Biochemist: A tryptophan stands out on the helix at this site. The target is a DUF4188 domain-containing protein from Croceimicrobium, with this sequence: MYVSVTSFLVKSPWANLLFQMHAMTSFMQARKSKGILKTETFSPFRKVYSTLTHWESKEDMIRFRNSGAHLKAMKASAKMGHGITTGWETETYVNREYALERLHSEKGSLISENVPKNRLVASRPKSI

The starting design is an 83-residue minibinder: MDYDDLDDMTPEQFLEVILREFGDIMDRVEILRRLEAAARRQGMSDSEARALWRPFADYFEERPGDSPEDREAARFLREMADQ

Modelled complex:
Amino acid sequence: MYVSVTSFLVKSPWANLLFQMHAMTSFMQARKSKGILKTETFSPFRKVYSTLTHWESKEDMIRFRNSGAHLKAMKASAKMGHGITTGWETETYVNREYALERLHSEKGSLISENVPKNRLVASRPKSI
Amino acid sequence: MDYDDLDDMTPEQFLEVILREFGDIMDRVEILRRLEAAARRQGMSDSEARALWRPFADYFEERPGDSPEDREAARFLREMADQ
């Protein structure tokens, strides 16, 4: 089982609206994608939107990532803000707190000084 | 890339970006309904909402397009602008 976690910091109100549109279409694509096991969206900090997905295989995740609405979202990402992402093989489902901790350990933090509680949960469309 | 500044866009320019990015996936009325939902979700003020919807309504009402989709879009936008 492959797990993927992404966090994205939107840079402005217009960028947030455009991001929400892309997140919605990407979420709809993910739910219909071969090998999808679980899709979670949440907001760990204001202007920060995270997606945690579980896949039967890494190849299934890559196929999703590089096609359709998600590919279009990736092409627009520089206009909307800054994202970090990682993934790994796992035998068990990974929770949001562990996934964010690992993401920040591997890729750094989007917010350098004051990371609020990562228990802020928002039901949102999937991000890039 | 970062100098491609969405924040400097007029509402009309932003609407054109949205319609171009999503027009191959869904019709214009659905795009506008989902954009309204996104604005509400991020807590847009009444002032910001009127600034968003008024120029959009004007844009659709001034266009010569006369499809049922265009008329429905214009109605939706006018309703949002007049709240």

How do they meet?

Structural biologist: That tryptophan, target Trp14, lies against binder Leu6, Phe14 and Leu52. The binder's first two helices cover the target helix from Asn16 to Thr25, and its acidic loop residues reach target Lys72 and Lys79. All structures and outcomes here are computed predictions, not measurements, and real binding may differ. Each trial is compared with the baseline, the best design so far.

Biochemist: True or false: the D24L variant is predicted to bind less tightly than the starting design.

Structural biologist: True, it is. Binder Asp24 sits in a loop and forms a salt bridge with target Lys72. Leucine cannot pair with that charge and finds no lasting partner. Binder Met26 picks up target Met24, apparently too little to compensate.

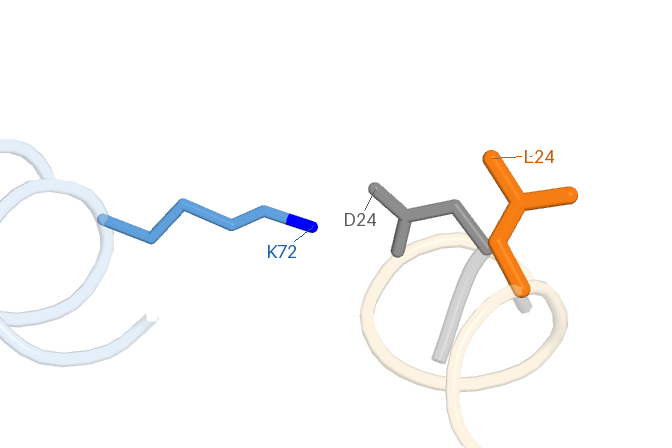
D24L is shown near target Lys72, with the old side chain gray, the new one orange and target residues blue. Here and below, any dashes link polar atoms that lie close in one sampled model; the text follows the consensus of the predictions, so the two can differ.

Biochemist: Quick sanity check on L35I: gain, loss, or wash?

Structural biologist: A predicted loss. In the binder's second helix, Leu35 touches target Leu17 and Met21, whereas isoleucine reaches only Met21. Binder Gln42 also loses target Leu17, although binder Met26 gains target Met21. Branching nearer the backbone probably fits this nonpolar patch less well.

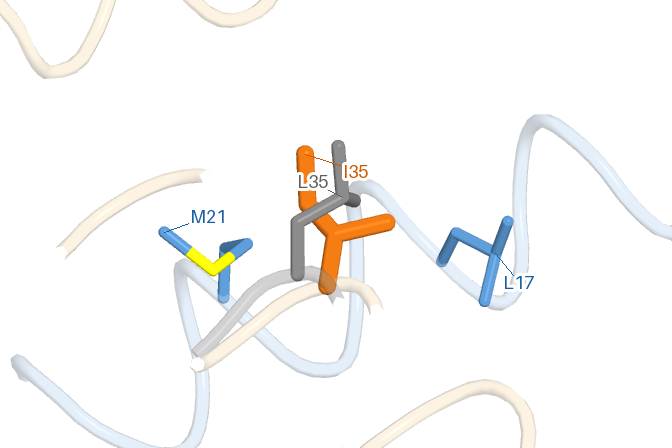
L35I is shown with target Leu17 and Met21.

Biochemist: Would F22L with R28A be expected to raise or lower binding?

Structural biologist: Lower it sharply, the prediction says. Binder Phe22, in the first helix, rests against target Leu18, Met21, His22 and Thr25, while binder Arg28, in the second, has no stable contact. The variant cannot be placed reliably on the target. Losing the ring is the likelier cause, but this trial doesn't separate the mutations.

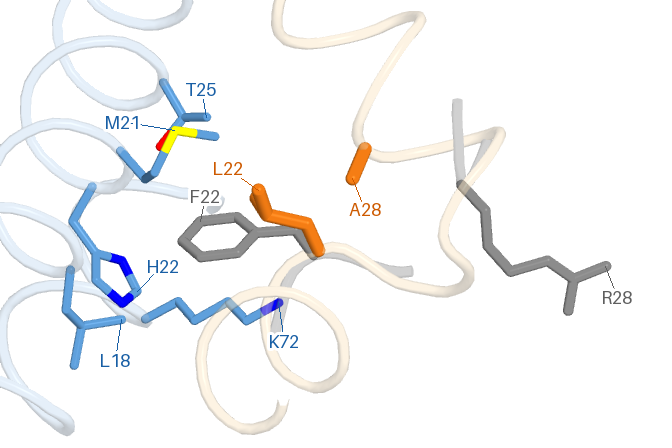
F22L and R28A are shown with target Leu18, Met21, His22, Thr25 and Lys72.

Biochemist: Would R34L make the binder better?

Structural biologist: Probably, yes; predicted binding improves, so it enters the baseline. In the binder's second helix, Arg34 lies against target Met21 and Met24. Leucine keeps both and adds target Thr25, and plausibly suits the methionines because it covers them without a charge. Elsewhere, binder Glu21 and Arg41 gain hydrogen bonds to target His22 and Gln20 respectively, and binder Ala37 meets target Met24, while binder Ile18 leaves target Leu18.

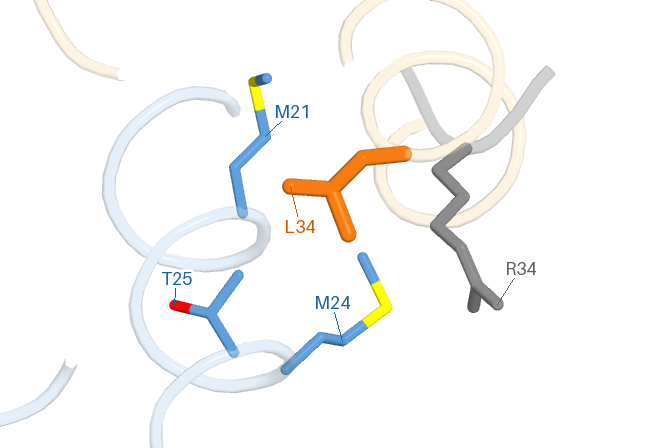
R34L is shown with target Met21, Met24 and Thr25.

Biochemist: If E21R were adopted, would it be worth keeping?

Structural biologist: No, modelled binding declines steeply. Binder Glu21, in the first helix, has a hydrogen bond to target His22, a backbone hydrogen bond with Lys72 and a salt bridge with Lys79. Arginine only grazes target His22 and Lys72, its positive charge presumably unwelcome near the lysines. Binder Tyr3 gains target Lys79, and binder Leu6 loses target Trp14.

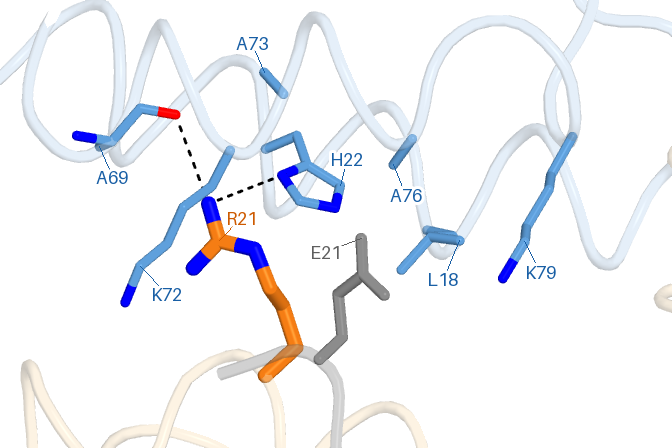
E21R is shown among target residues including His22, Lys72 and Lys79.

Biochemist: If we make F22I, do we lose affinity?

Structural biologist: Yes, predicted affinity falls a long way. Binder Phe22 covers target Leu18, Met21 and His22 in this baseline, and with isoleucine no dependable bound arrangement emerges. This mutation stands alone, suggesting that the position needs the broad, flat ring as well as hydrophobicity.

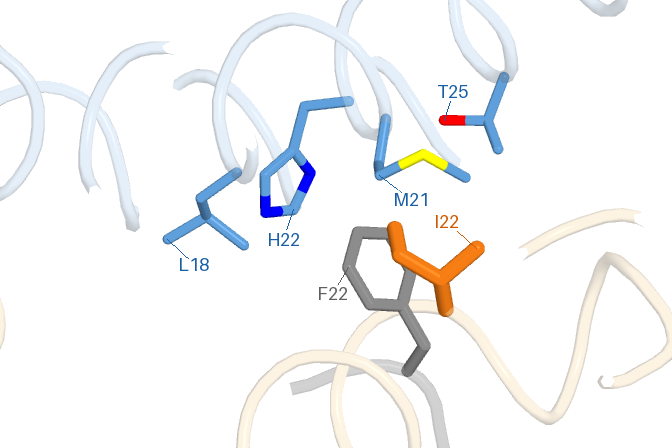
F22I is shown with target Leu18, Met21, His22 and Thr25.

Biochemist: True or false: Q42W is expected to bind less tightly than the baseline.

Structural biologist: True, that is the prediction. Binder Gln42, in the second helix, hydrogen-bonds to target Asn16 and touches Leu17. Tryptophan lies against target Pro13 and Asn16 without that bond. The hydrogen bond from binder Glu21 to target His22 goes too, as does binder Leu34's contact with target Thr25, so the bulk may unsettle the wider fit.

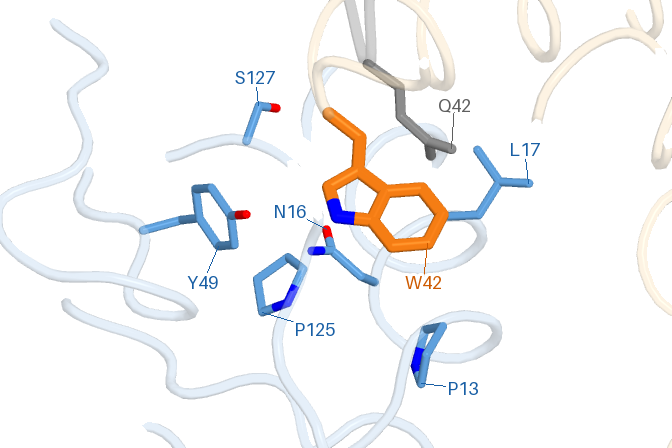
Q42W is shown among target residues including Pro13, Asn16 and Leu17.

Biochemist: M1T together with F60L: gain, loss, or wash?

Structural biologist: A computed gain, and both join the baseline. Binder position 1 is at the chain's start and position 60 is in the third helix. Neither holds a target contact before or after, so the contacts don't explain the gain, and neither mutation can take sole credit.

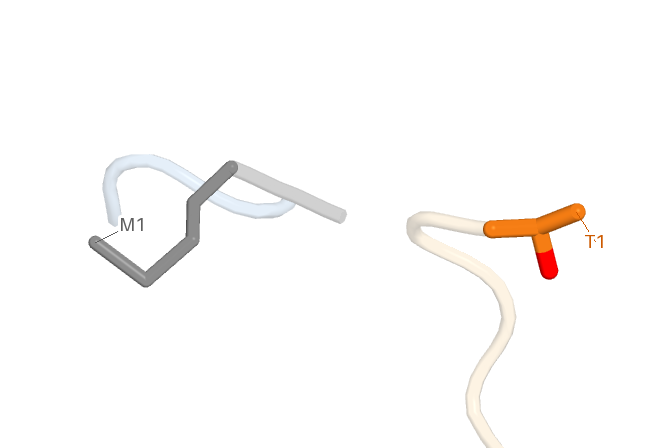
M1T is shown with the old binder laid onto the new pose and no target residue near enough to draw.

Biochemist: Relative to the baseline, would Q42A raise or lower binding?

Structural biologist: Raise it, according to the prediction, so it is carried forward. Alanine still touches target Asn16 but gives up the hydrogen bond and the contact with target Leu17. Binder Arg41 now leans on target Gln20, while binder Leu34 loses target Thr25. With tryptophan worse and alanine better than glutamine, a small side chain may let the helix settle more comfortably.

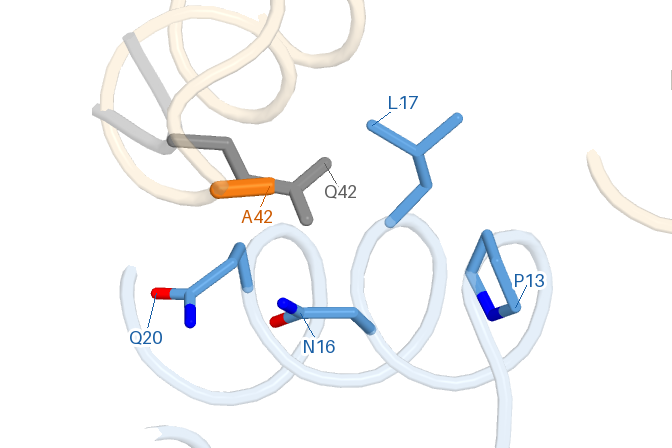
Q42A is shown with target Pro13, Asn16, Leu17 and Gln20.

Biochemist: Would A39V make the binder better?

Structural biologist: Probably not; predicted binding looks unchanged, and the baseline stays. Binder Ala39, in the second helix, only brushes target Leu17, and valine makes fuller contact. Binder Leu34 regains target Thr25, but binder Ala38 loses target Met21, so the changes may cancel.

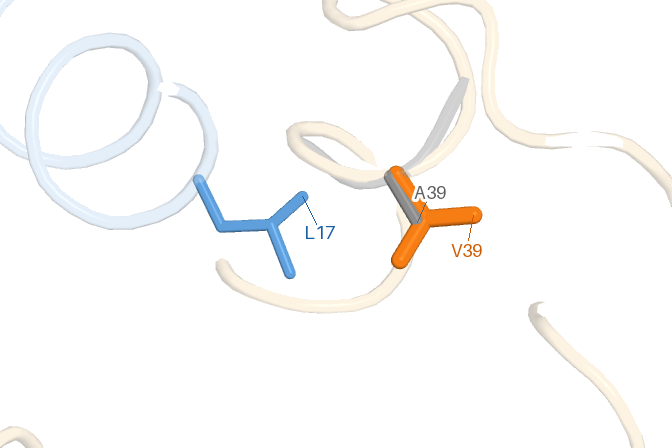
A39V is shown with target Leu17.

Biochemist: Would Y3F be worth keeping for binding purposes?

Structural biologist: Not especially; computed binding barely changes. In the binder's opening loop, either ring rests against target Lys79, which suggests that the tyrosine hydroxyl adds little.

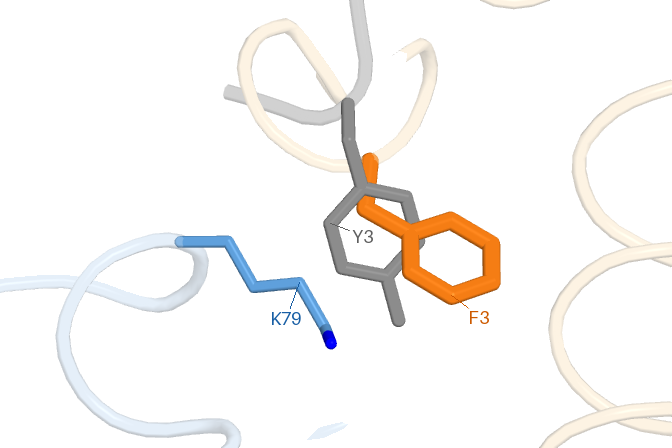
Y3F is shown with target Lys79.

Biochemist: If we make L6E, do we lose affinity?

Structural biologist: No, predicted affinity is about the same, and the baseline keeps leucine. Binder Leu6, in that same loop, touches target Ala15 and Lys79, while glutamate settles on nothing. Those contacts appear dispensable.

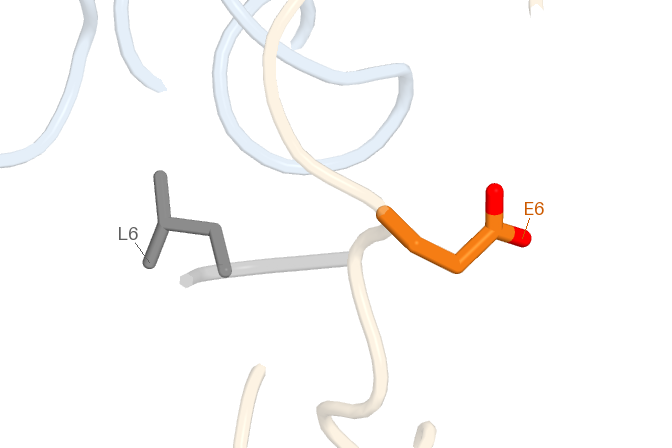
L6E is shown with the old binder overlaid on the new pose and no target residue within drawing range.

Biochemist: True or false: L34E with A38L is predicted to bind less tightly than the baseline.

Structural biologist: True, by a wide margin. Binder Leu34 covers target Met21 and Met24, and binder Ala38, a helical turn along, fits against target Gln20 and Met21. The variant has no trustworthy placement. A charge against the methionines could be responsible, as could crowding at position 38, or both.

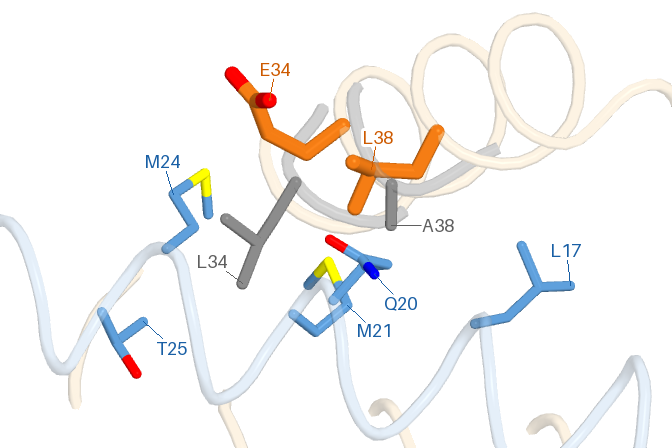
A38L and L34E are shown with target Leu17, Gln20, Met21, Met24 and Thr25.

Biochemist: Quick check on D7R with A38E: gain, loss, or wash?

Structural biologist: A large predicted loss. Binder Asp7 hydrogen-bonds from its loop to target Ser12, and binder Ala38 sits against target Gln20 and Met21. With both replaced, the binding mode becomes uncertain. Both variants that enlarge position 38 fare badly, hinting at limited room, but each carries a second mutation.

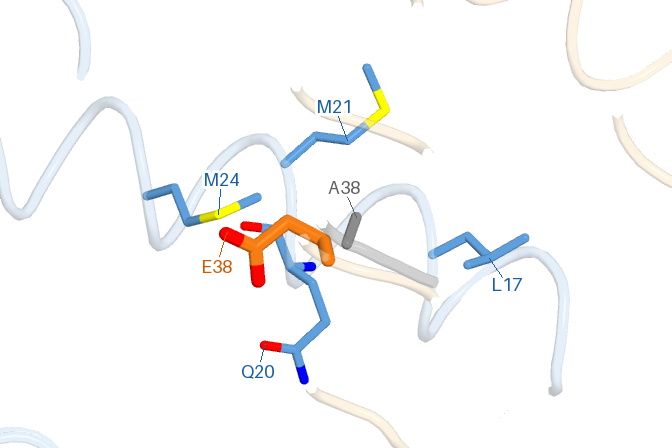
A38E is shown with target Leu17, Gln20, Met21 and Met24, the variant laid onto the earlier design's pose.

Biochemist: Would I18V be expected to raise or lower binding?

Structural biologist: Neither; it is expected to stay about level, so isoleucine remains. Binder Ile18, in the first helix, touches target Met21, and valine does too. The extra carbon seems unnecessary for that contact.

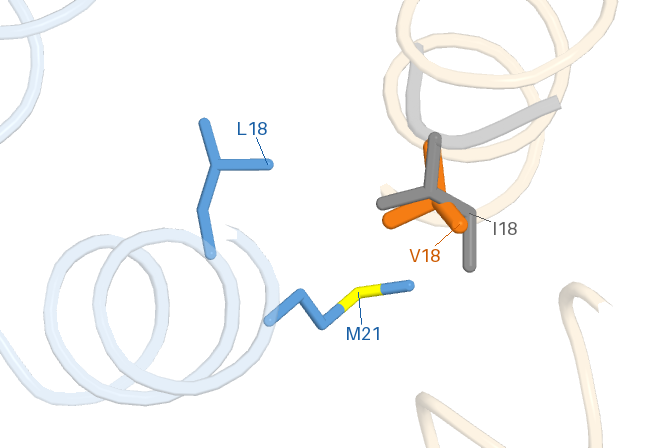
I18V is shown with target Leu18 and Met21.

Biochemist: Would E21R combined with L35F make the binder better?

Structural biologist: Probably not; in the prediction it looks far worse. Arginine retains none of binder Glu21's links to target His22, Lys72 and Lys79, while binder Phe35 still meets target Leu17 and Met21. The binder shifts, its Asp7 losing the hydrogen bond to target Ser12, and its Met9 and Pro11 losing their contacts with target Trp14. E21R alone is very damaging on an earlier baseline and could account for this, leaving the effect of L35F unknown.

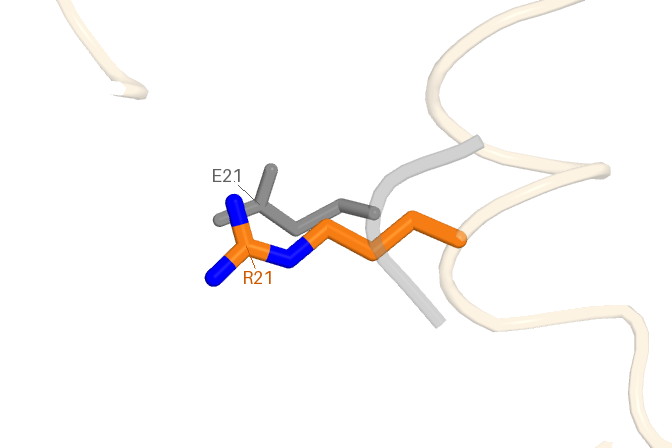
E21R is shown with the old binder laid onto the new pose and no target residue close enough to include.

Biochemist: If F14W and L34M were adopted, would they be worth keeping?

Structural biologist: No, predicted binding declines. At binder position 14, in the first helix, either ring touches target Trp14, Leu17 and Leu18. Methionine at binder position 34 keeps target Met21 and Met24 and adds Thr25. The backbone hydrogen bond between binder Met9 and target Trp14 disappears, perhaps displaced by the larger ring, though either mutation could be at fault.

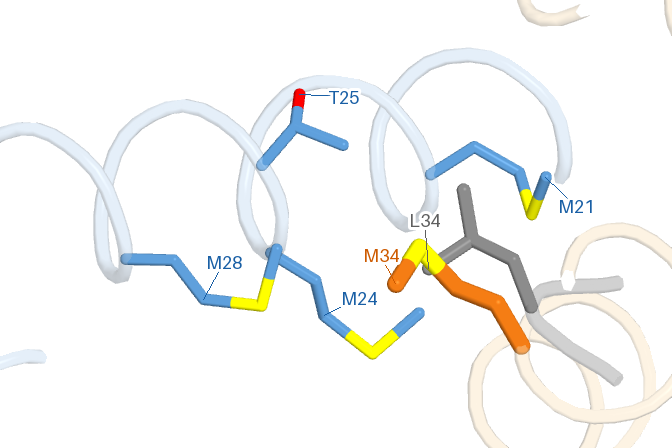
L34M is shown with target Met21, Met24, Thr25 and Met28.

Biochemist: If we make M44F and D82R, do we lose affinity?

Structural biologist: No, modelled affinity holds roughly steady, and the baseline is unchanged. Binder Met44 touches target Leu17 from a loop, and phenylalanine offers a similar nonpolar contact. Binder position 82, in the fourth helix, has no persistent target partner with either charge.

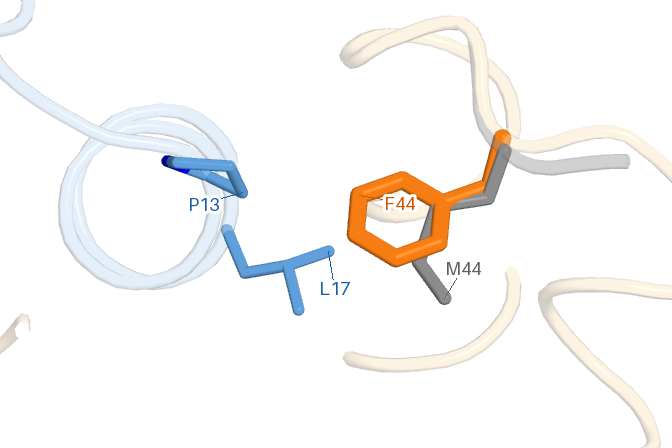
M44F is shown with target Pro13 and Leu17.

Biochemist: Which design comes out best overall?

Structural biologist: The one carrying M1T, R34L, Q42A and F60L, predicted to bind far better than the start: TDYDDLDDMTPEQFLEVILREFGDIMDRVEILRLLEAAARRAGMSDSEARALWRPFADYLEERPGDSPEDREAARFLREMADQ

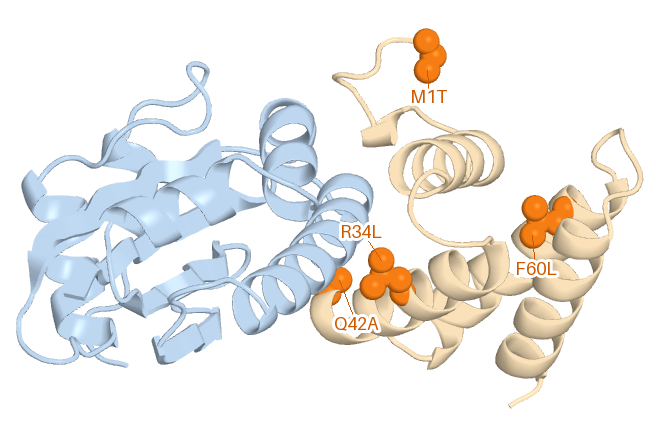
The final complex is shown with the target pale blue, the binder pale orange and side chains that differ from the start as orange spheres.

Biochemist: So what does this target want from a binder?

Structural biologist: The predictions favor well-shaped nonpolar cover for target Leu17, Met21, His22 and Met24. On the binder, that means phenylalanine at 22 and leucine at 35, with isoleucine a poorer choice at both, and leucine over arginine at 34. Binder Phe14 covers target Trp14, though no trial isolates its contribution.

They also favor acidic binder residues facing the target's lysines: Glu21 above all, linking target His22, Lys72 and Lys79, and Asp24 pairing with target Lys72. Alanine is preferred at binder position 42 and, less certainly, at 38. Binder positions 3, 6, 18, 39 and 44 tolerate the mutations tried without benefit. The changes to avoid in the binder are a positive charge at 21, loss of the ring at 22 or the acid at 24, bulk at 42, and probably charge at 34 or anything large at 38.